# Mutations in an antibody Fv against fungal ribosomal protein eL22

The target was the fungal large ribosomal subunit protein eL22.

Target sequence: MAIIKPAPIPSRKFVIDCTKPVNDGVFDVALFEKFLHDRIKVHGKTGNLDHIVNVSRSGAVVTISVQNIEFSKRYLKYLSKKFLKKNSLKDWLRVVSLDKATYQLRYYNINADAAEESSDEE

Starting Fv, numbered sequentially along each chain: VH: QVQLQQSGPRLVRPSQTLSLTCAISGDSVTRRGVRWNWIRQSPSRGLEWLGYTKYGSGGGNDYAVSVKSRITVNPDTSRNQFTLQLNSVTPEDTALYYCARETLGEPFLYWGQGTLVTVSS VL: QSALTQPASVSGSPGQSITISCTGTSSDFVNYALVSWYQQHPDKAPKVLLYYVNKRPSGVSSRFSGSKSGNTASLTISGLQAEDQADYHCSSLVNYKILVFGGGTKLTVL

Predicted structure:
Amino acid sequence: MAIIKPAPIPSRKFVIDCTKPVNDGVFDVALFEKFLHDRIKVHGKTGNLDHIVNVSRSGAVVTISVQNIEFSKRYLKYLSKKFLKKNSLKDWLRVVSLDKATYQLRYYNINADAAEESSDEE
Amino acid sequence: QVQLQQSGPRLVRPSQTLSLTCAISGDSVTRRGVRWNWIRQSPSRGLEWLGYTKYGSGGGNDYAVSVKSRITVNPDTSRNQFTLQLNSVTPEDTALYYCARETLGEPFLYWGQGTLVTVSS
Amino acid sequence: QSALTQPASVSGSPGQSITISCTGTSSDFVNYALVSWYQQHPDKAPKVLLYYVNKRPSGVSSRFSGSKSGNTASLTISGLQAEDQADYHCSSLVNYKILVFGGGTKLTVL
């Protein structure tokens, strides 16, 4: 009897830090959490994460835990930008990469970061 | 320190265009993350938001529904200012007009001095 | 026609606390409204006292505080002083885009 052993797909964890705009009272992180839950596609379909993707929140920080699928950090940047545009926050906030697993929401009127945001608009 | 200095006529005839200017010092009309607003005030209507201009890709202005068909707010980058144009004015447009700087972290901390505009024959 | 309702006037004596209400009429106010408060003395531009319900700019007295419950935001002025006599306005930044003002409240210090 042949034992078929599937290749493991590593678990991955991503973080979106919304601390500054949440503490200033201008960002609804619960609404953002729900948006991510509803919009993340698993097997080409939205609305059902079925233990493959978990979207959770602790305070102002959203954590996306992923298992058993290929999942890119840039996909979360794309969805975050869609949320900002839908909620008329695109003028105020940008999504900045802090490290390989972390994004942060920042105000535009902080130097240097504005140019980097523009190059990511695709 | 940001300062906003208004200028423009105090008397406008009905059916003409009201034009006001707001000069900016201590900031730039092209700064990302800022909306440059016009707000007016009258005894009968209180404070009334009119609209804003902003700089950035995908730009665009938003205007109050009540004036949307008649209003234009434009930046002037060469003079670091922005303007209000309100077409086809009536006596109901008589008001004290303010410009104001809006950011999300410090909304509406900076206002112009106000310009009282009278619309009458 | 203001979408935000404020009392036309309130009064209080020096040293008392008073509260001015600002009531929205839609679910957008309950869920997404960013409420700010402005003080306006005669012949002066409005001055922000509080933004986004309870945030206080530098230089604004801690006697001014704000709250929001359901469809009503409140400005509370403690230790009322003569210079607090002014008009008070609320605004809401609806959907981070549309700015709506209340009708204003005249505060008289007795």

All structures and binding outcomes here were computed, and none was measured.

## Round 1: heavy Arg35 to Ser, light Lys97 to Gly

Together, these mutations decreased predicted affinity. Heavy Arg35 had formed a salt bridge with target Asp91 and rested against target Trp92, while light Lys97 had touched target Ser88. The variant could not be placed reliably, but the much smaller residues probably fell short of those partners. The parent sequence was kept.

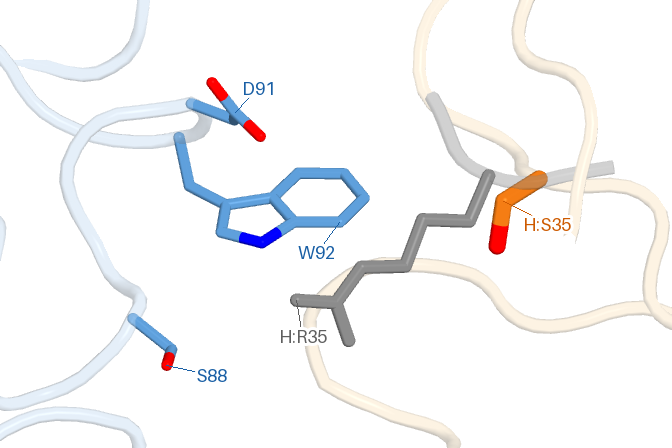
Heavy Arg35 to Ser, with the old side chain gray, the new one orange, and target Ser88, Asp91 and Trp92 blue. In every panel, a dashed line is a polar contact in that particular model; some don't hold up in repeat predictions, and the text doesn't count them.

## Round 2: heavy Leu104 to Asp

The outcome of this mutation was a predicted loss of binding, and it was dropped. The leucine had nestled against target Val26, Trp92 and Tyr107. No dependable pose emerged for aspartate, whose charge would likely be costly to bury among these hydrophobic side chains.

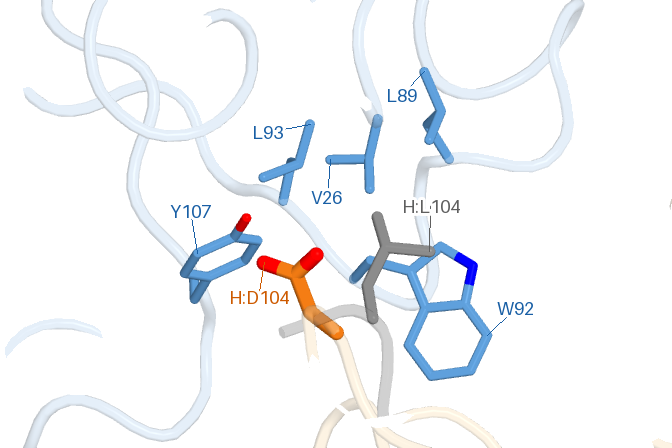
Heavy Leu104 to Asp, overlaid on the parent pose near target Val26, Trp92 and Tyr107.

## Round 3: heavy Leu104 to Asp, light Asn31 to Arg

This pair was predicted to lower affinity and was discarded. Light Asn31 had made no consistent target contact, and the variant's placement was uncertain. Arginine there apparently could not compensate for losing the hydrophobic packing of heavy Leu104.

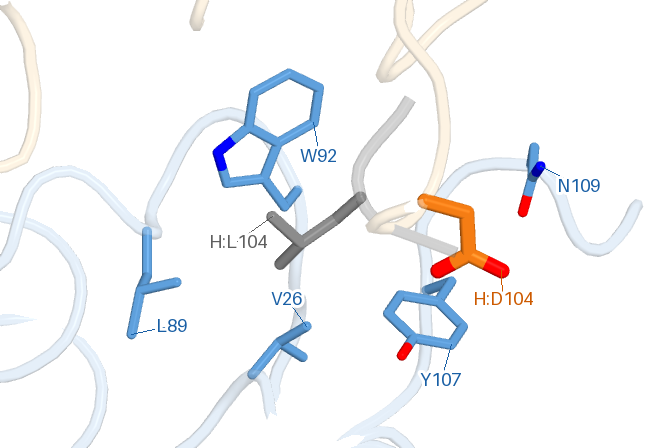
Heavy Leu104 to Asp, superimposed on the parent pose beside target Val26, Trp92 and Tyr107.

## Round 4: heavy Arg32 to His, heavy Arg35 to Lys

Relative to the parent sequence, these mutations weakened the modelled association, and neither was kept. Heavy Arg32 had packed against target Tyr108 and hydrogen-bonded to it. Lysine preserved the charge at heavy position 35 but lacked arginine's flat guanidinium group, which may have better suited target Asp91 and Trp92. No reliable pose was available to check this.

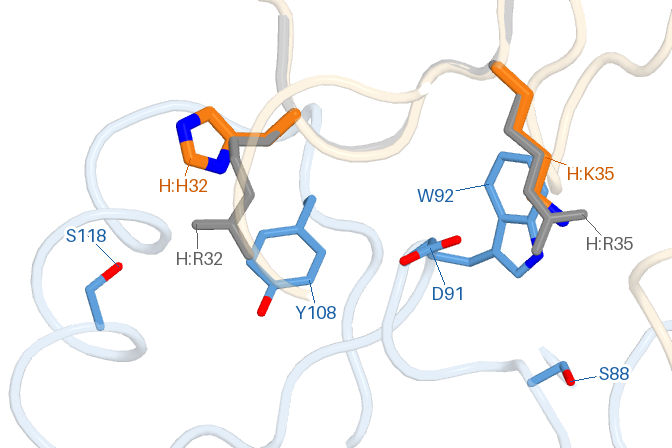
Heavy Arg32 to His and Arg35 to Lys, overlaid on the parent pose near target Asp91, Trp92 and Tyr108.

## Round 5: heavy Pro107 to Tyr, light Tyr96 to Phe

These mutations were predicted to render the Fv a less potent binder, so the parent sequence stood. Light Tyr96 had lain against target Val26, Ser88 and Leu89, whereas heavy Pro107 had no stable contact. Replacing proline may have disturbed the shape of CDR-H3, but the pose was unresolved and the effects could not be separated.

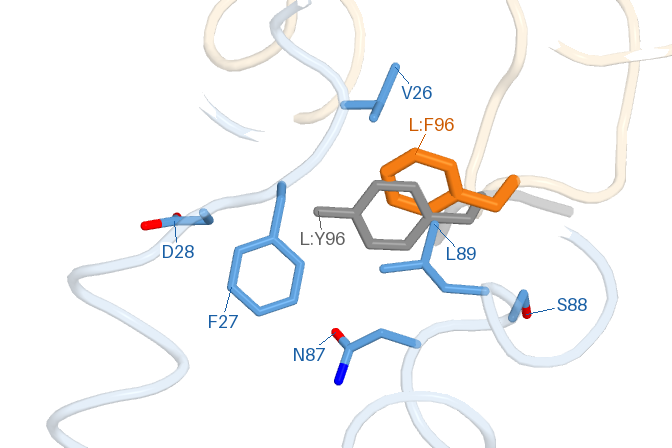
Light Tyr96 to Phe beside target Val26, Ser88 and Leu89.

## Round 6: heavy Arg35 to Trp, heavy Glu102 to Trp

The computed outcome for target engagement was a loss, and the pair was set aside. Both original residues had touched target Trp92, and tryptophan could not replace the arginine's salt bridge to target Asp91. The bulky rings may also have crowded each other, although no trustworthy pose showed this.

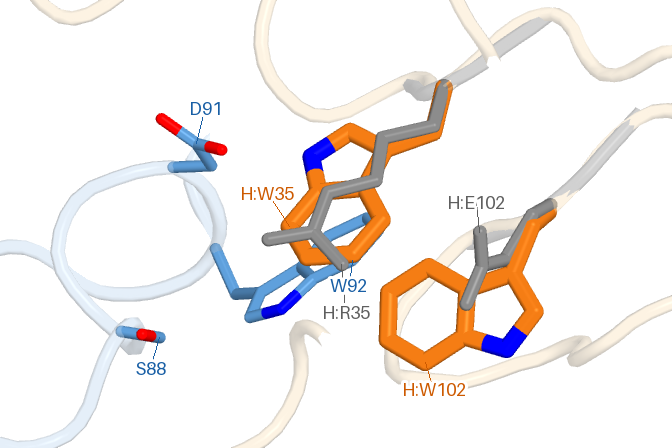
Heavy Arg35 to Trp and Glu102 to Trp, laid onto the parent pose near target Asp91 and Trp92.

## Round 7: heavy Arg35 to His, heavy Lys54 to His

This double mutation increased predicted affinity and became the parent sequence. Arginine and lysine had each formed a salt bridge with target Asp91. The histidines instead hydrogen-bonded to it and packed against it, and heavy His35 retained the contact with target Trp92. The backbone of light Tyr96 also gained a hydrogen bond to that tryptophan.

Compact polar rings may have fitted around the aspartate better than long, flexible cations, though neither histidine could be credited alone.

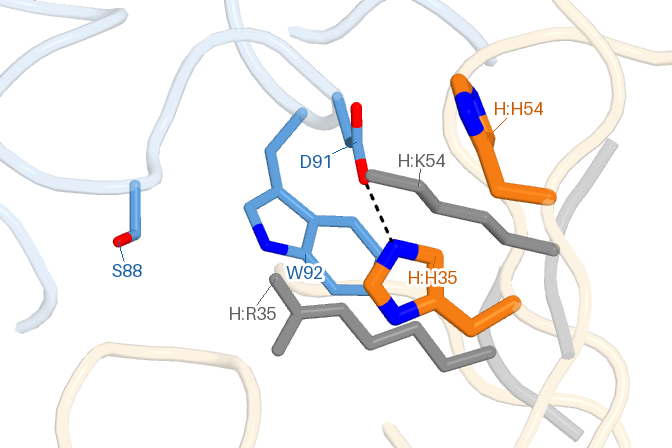
Heavy Arg35 to His and Lys54 to His with target Asp91 and Trp92.

## Round 8: light Asn95 to Tyr

The result was a large predicted loss of binding, and the mutation was dropped. The asparagine had only grazed target Ser88, and the variant had no clear placement, so the contacts did not explain the size of the loss. Asparagine may have helped shape CDR-L3.

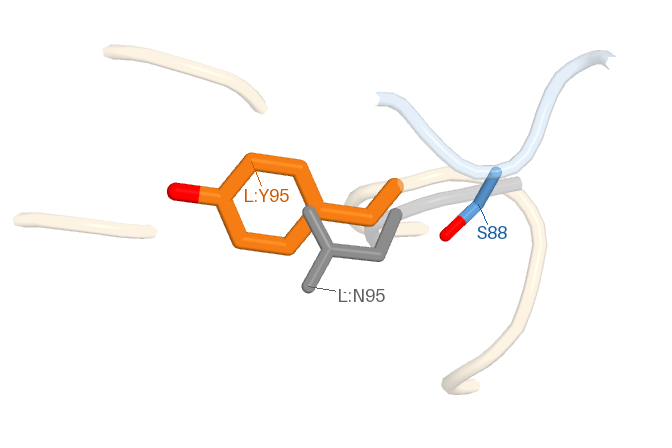
Light Asn95 to Tyr, overlaid on the parent pose near target Ser88.

## Round 9: heavy Glu102 to Leu

This mutation was predicted to raise affinity greatly and was carried forward. Both residues packed against target Trp92, but leucine offered the indole ring a nonpolar surface, probably avoiding the cost of stripping water from a carboxylate. Elsewhere, light Tyr96 gained packing against target Trp92, while heavy Leu104 lost touch with target Val26.

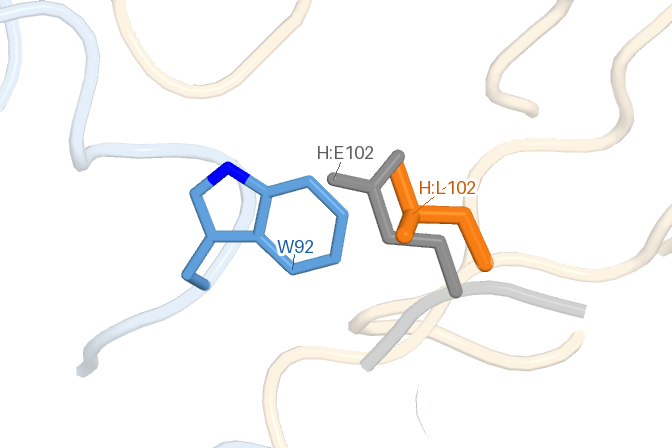
Heavy Glu102 to Leu beside target Trp92.

## Round 10: heavy Arg32 to His, heavy Gly33 to Ala

Compared with the parent sequence, this pair sharply weakened the modelled association and was rejected. In a shifted pose, heavy His32 touched target Tyr108 and Ala114 but lacked arginine's hydrogen bond to the tyrosine. Heavy Ala33 met target Trp92 and Tyr108, but glycine's backbone-to-backbone hydrogen bond with target Asp91 was gone. The new packing seemed a poor exchange for those polar contacts.

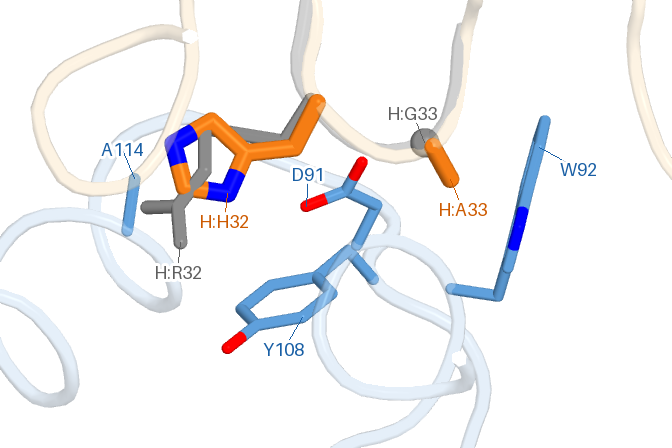
Heavy Arg32 to His and Gly33 to Ala near target Asp91, Trp92, Tyr108 and Ala114, with the parent overlaid on the new pose.

## Round 11: heavy Gly105 to Gln

This mutation left predicted binding about as strong as before and was not adopted. Glycine had made no persistent contact, whereas glutamine lay against target Tyr107 and Ile110 and hydrogen-bonded to the backbone of target Tyr108. Heavy Glu106 also reached target Ile110. The cost of ordering and desolvating glutamine may have cancelled these additions.

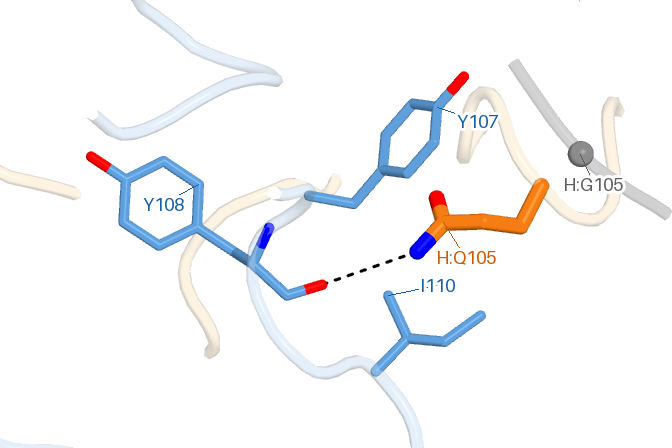
Heavy Gly105 to Gln with target Tyr107, Tyr108 and Ile110.

## Round 12: heavy Gly33 to Trp, heavy His54 to Asn

The outcome for modelled engagement was a large loss, and the parent sequence remained. Both original residues had hydrogen-bonded to target Asp91, the glycine through its backbone. The variant found no convincing pose. Tryptophan may have blocked that close approach, or the shorter asparagine may have missed the aspartate.

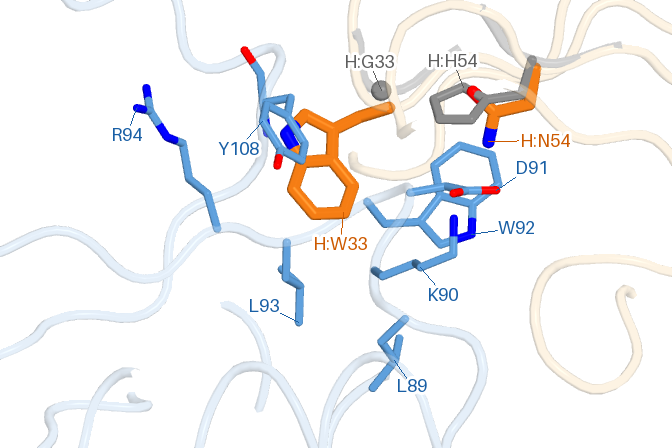
Heavy Gly33 to Trp and His54 to Asn, laid onto the parent pose near target Lys90, Asp91 and Trp92.

## Round 13: heavy His35 to Arg, heavy Gly59 to Trp

These mutations greatly decreased predicted affinity and were discarded. The restored arginine touched target Trp92 but neither kept histidine's contacts with target Asp91 nor recovered its earlier salt bridge. Heavy Gly33 also lost its backbone bond to that aspartate. Heavy position 59 had no lasting contact before or after, making arginine the likelier cause, though an indirect effect of tryptophan remained possible.

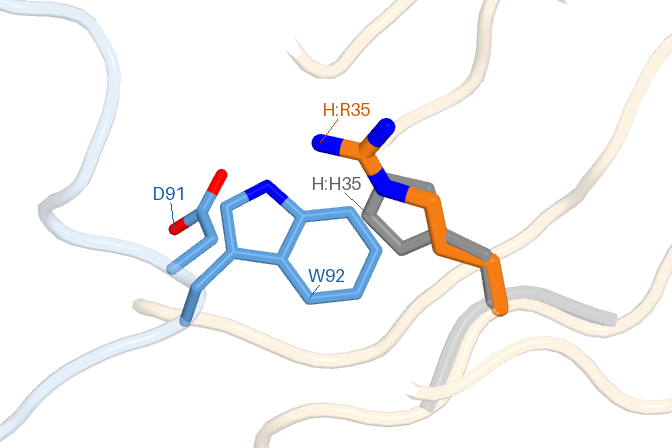
Heavy His35 to Arg near target Asp91 and Trp92, with the parent superimposed on the new pose.

## Round 14: heavy Glu106 to Gln, light Tyr96 to Phe

The outcome of this pair was a predicted gain in binding, and both entered the parent sequence. Light Phe96 lost tyrosine's hydrogen bond to the backbone of target Val26 and its packing against target Trp92. It still contacted target Val26, Ser88 and Leu89, and its backbone still bonded to target Trp92. As the pose shifted, heavy Leu104 regained target Val26 and light Tyr52 formed a hydrogen bond to target Tyr107.

Heavy Glu106 had lacked a regular partner, while glutamine brushed target Asp113 and Glu116, so removing the charge may have eased repulsion. The same phenylalanine had accompanied a predicted loss in round 5, leaving its own contribution unclear.

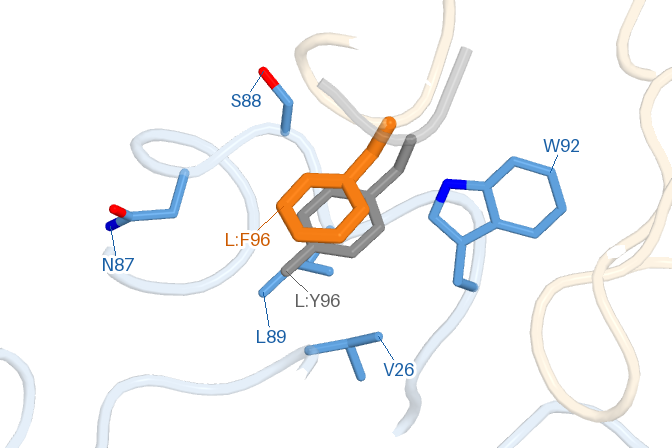
Light Tyr96 to Phe near target Val26, Ser88, Leu89 and Trp92, with the parent overlaid on the new pose.

## Round 15: light Leu34 to Trp, light Tyr52 to Asn

This pair was predicted to lower affinity steeply and was not kept. Light Leu34 had touched target Val26, and tryptophan spread across target Asp24, Gly25 and Val26. The pose moved, bringing light Tyr32 against target Gly25 and Asp28. Light Asn52, however, only skimmed target Asp24, giving up tyrosine's packing there and on target Val26, along with its hydrogen bond to target Tyr107. Those losses, or displacement by the bulky tryptophan, may have outweighed the added contacts.

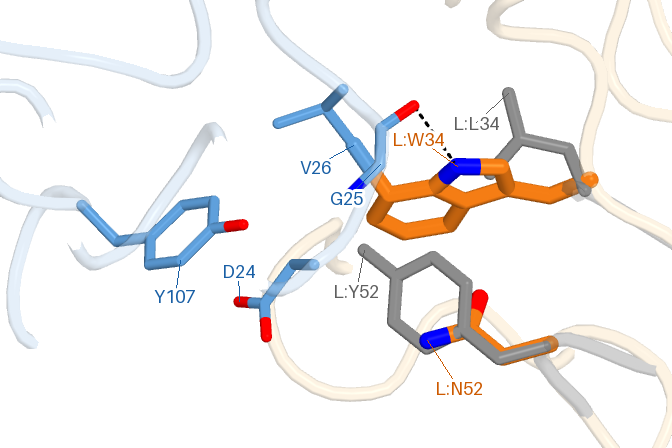
Light Leu34 to Trp and Tyr52 to Asn near target Asp24, Gly25, Val26 and Tyr107, with the parent laid onto the new pose.

## The resulting design

The best design came from round 14 and was predicted to bind far better than the starting Fv, with a confidently modelled interface. It carried heavy Arg35 to His, Lys54 to His, Glu102 to Leu and Glu106 to Gln, plus light Tyr96 to Phe.

Final sequence: VH: QVQLQQSGPRLVRPSQTLSLTCAISGDSVTRRGVHWNWIRQSPSRGLEWLGYTHYGSGGGNDYAVSVKSRITVNPDTSRNQFTLQLNSVTPEDTALYYCARLTLGQPFLYWGQGTLVTVSS VL: QSALTQPASVSGSPGQSITISCTGTSSDFVNYALVSWYQQHPDKAPKVLLYYVNKRPSGVSSRFSGSKSGNTASLTISGLQAEDQADYHCSSLVNFKILVFGGGTKLTVL

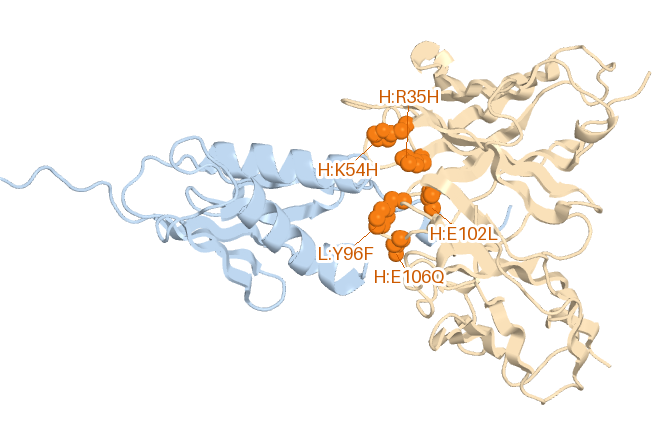
The final complex, with the target pale blue, the Fv pale orange and the mutated side chains as orange spheres.

## What the predictions favored

Around target Asp91, the predictions favored compact hydrogen-bonding side chains, with histidines together at heavy 35 and 54. Target Trp92 called for nonpolar neighbors: leucine outperformed an acidic residue at both heavy 102 and 104, each tested alone. The patch around target Val26 was served by light Leu34 and aromatic rings at light 52 and 96, while heavy Arg32 supplied packing and a hydrogen bond to target Tyr108.

The predictions argued against acidic residues beside target Trp92 and against tyrosine at light 95. Less certainly, because the mutations came in pairs, they disfavored enlarging heavy Gly33 or light Leu34 and shortening heavy Arg32 or light Tyr52. Extra contacts alone did not ensure better predicted binding.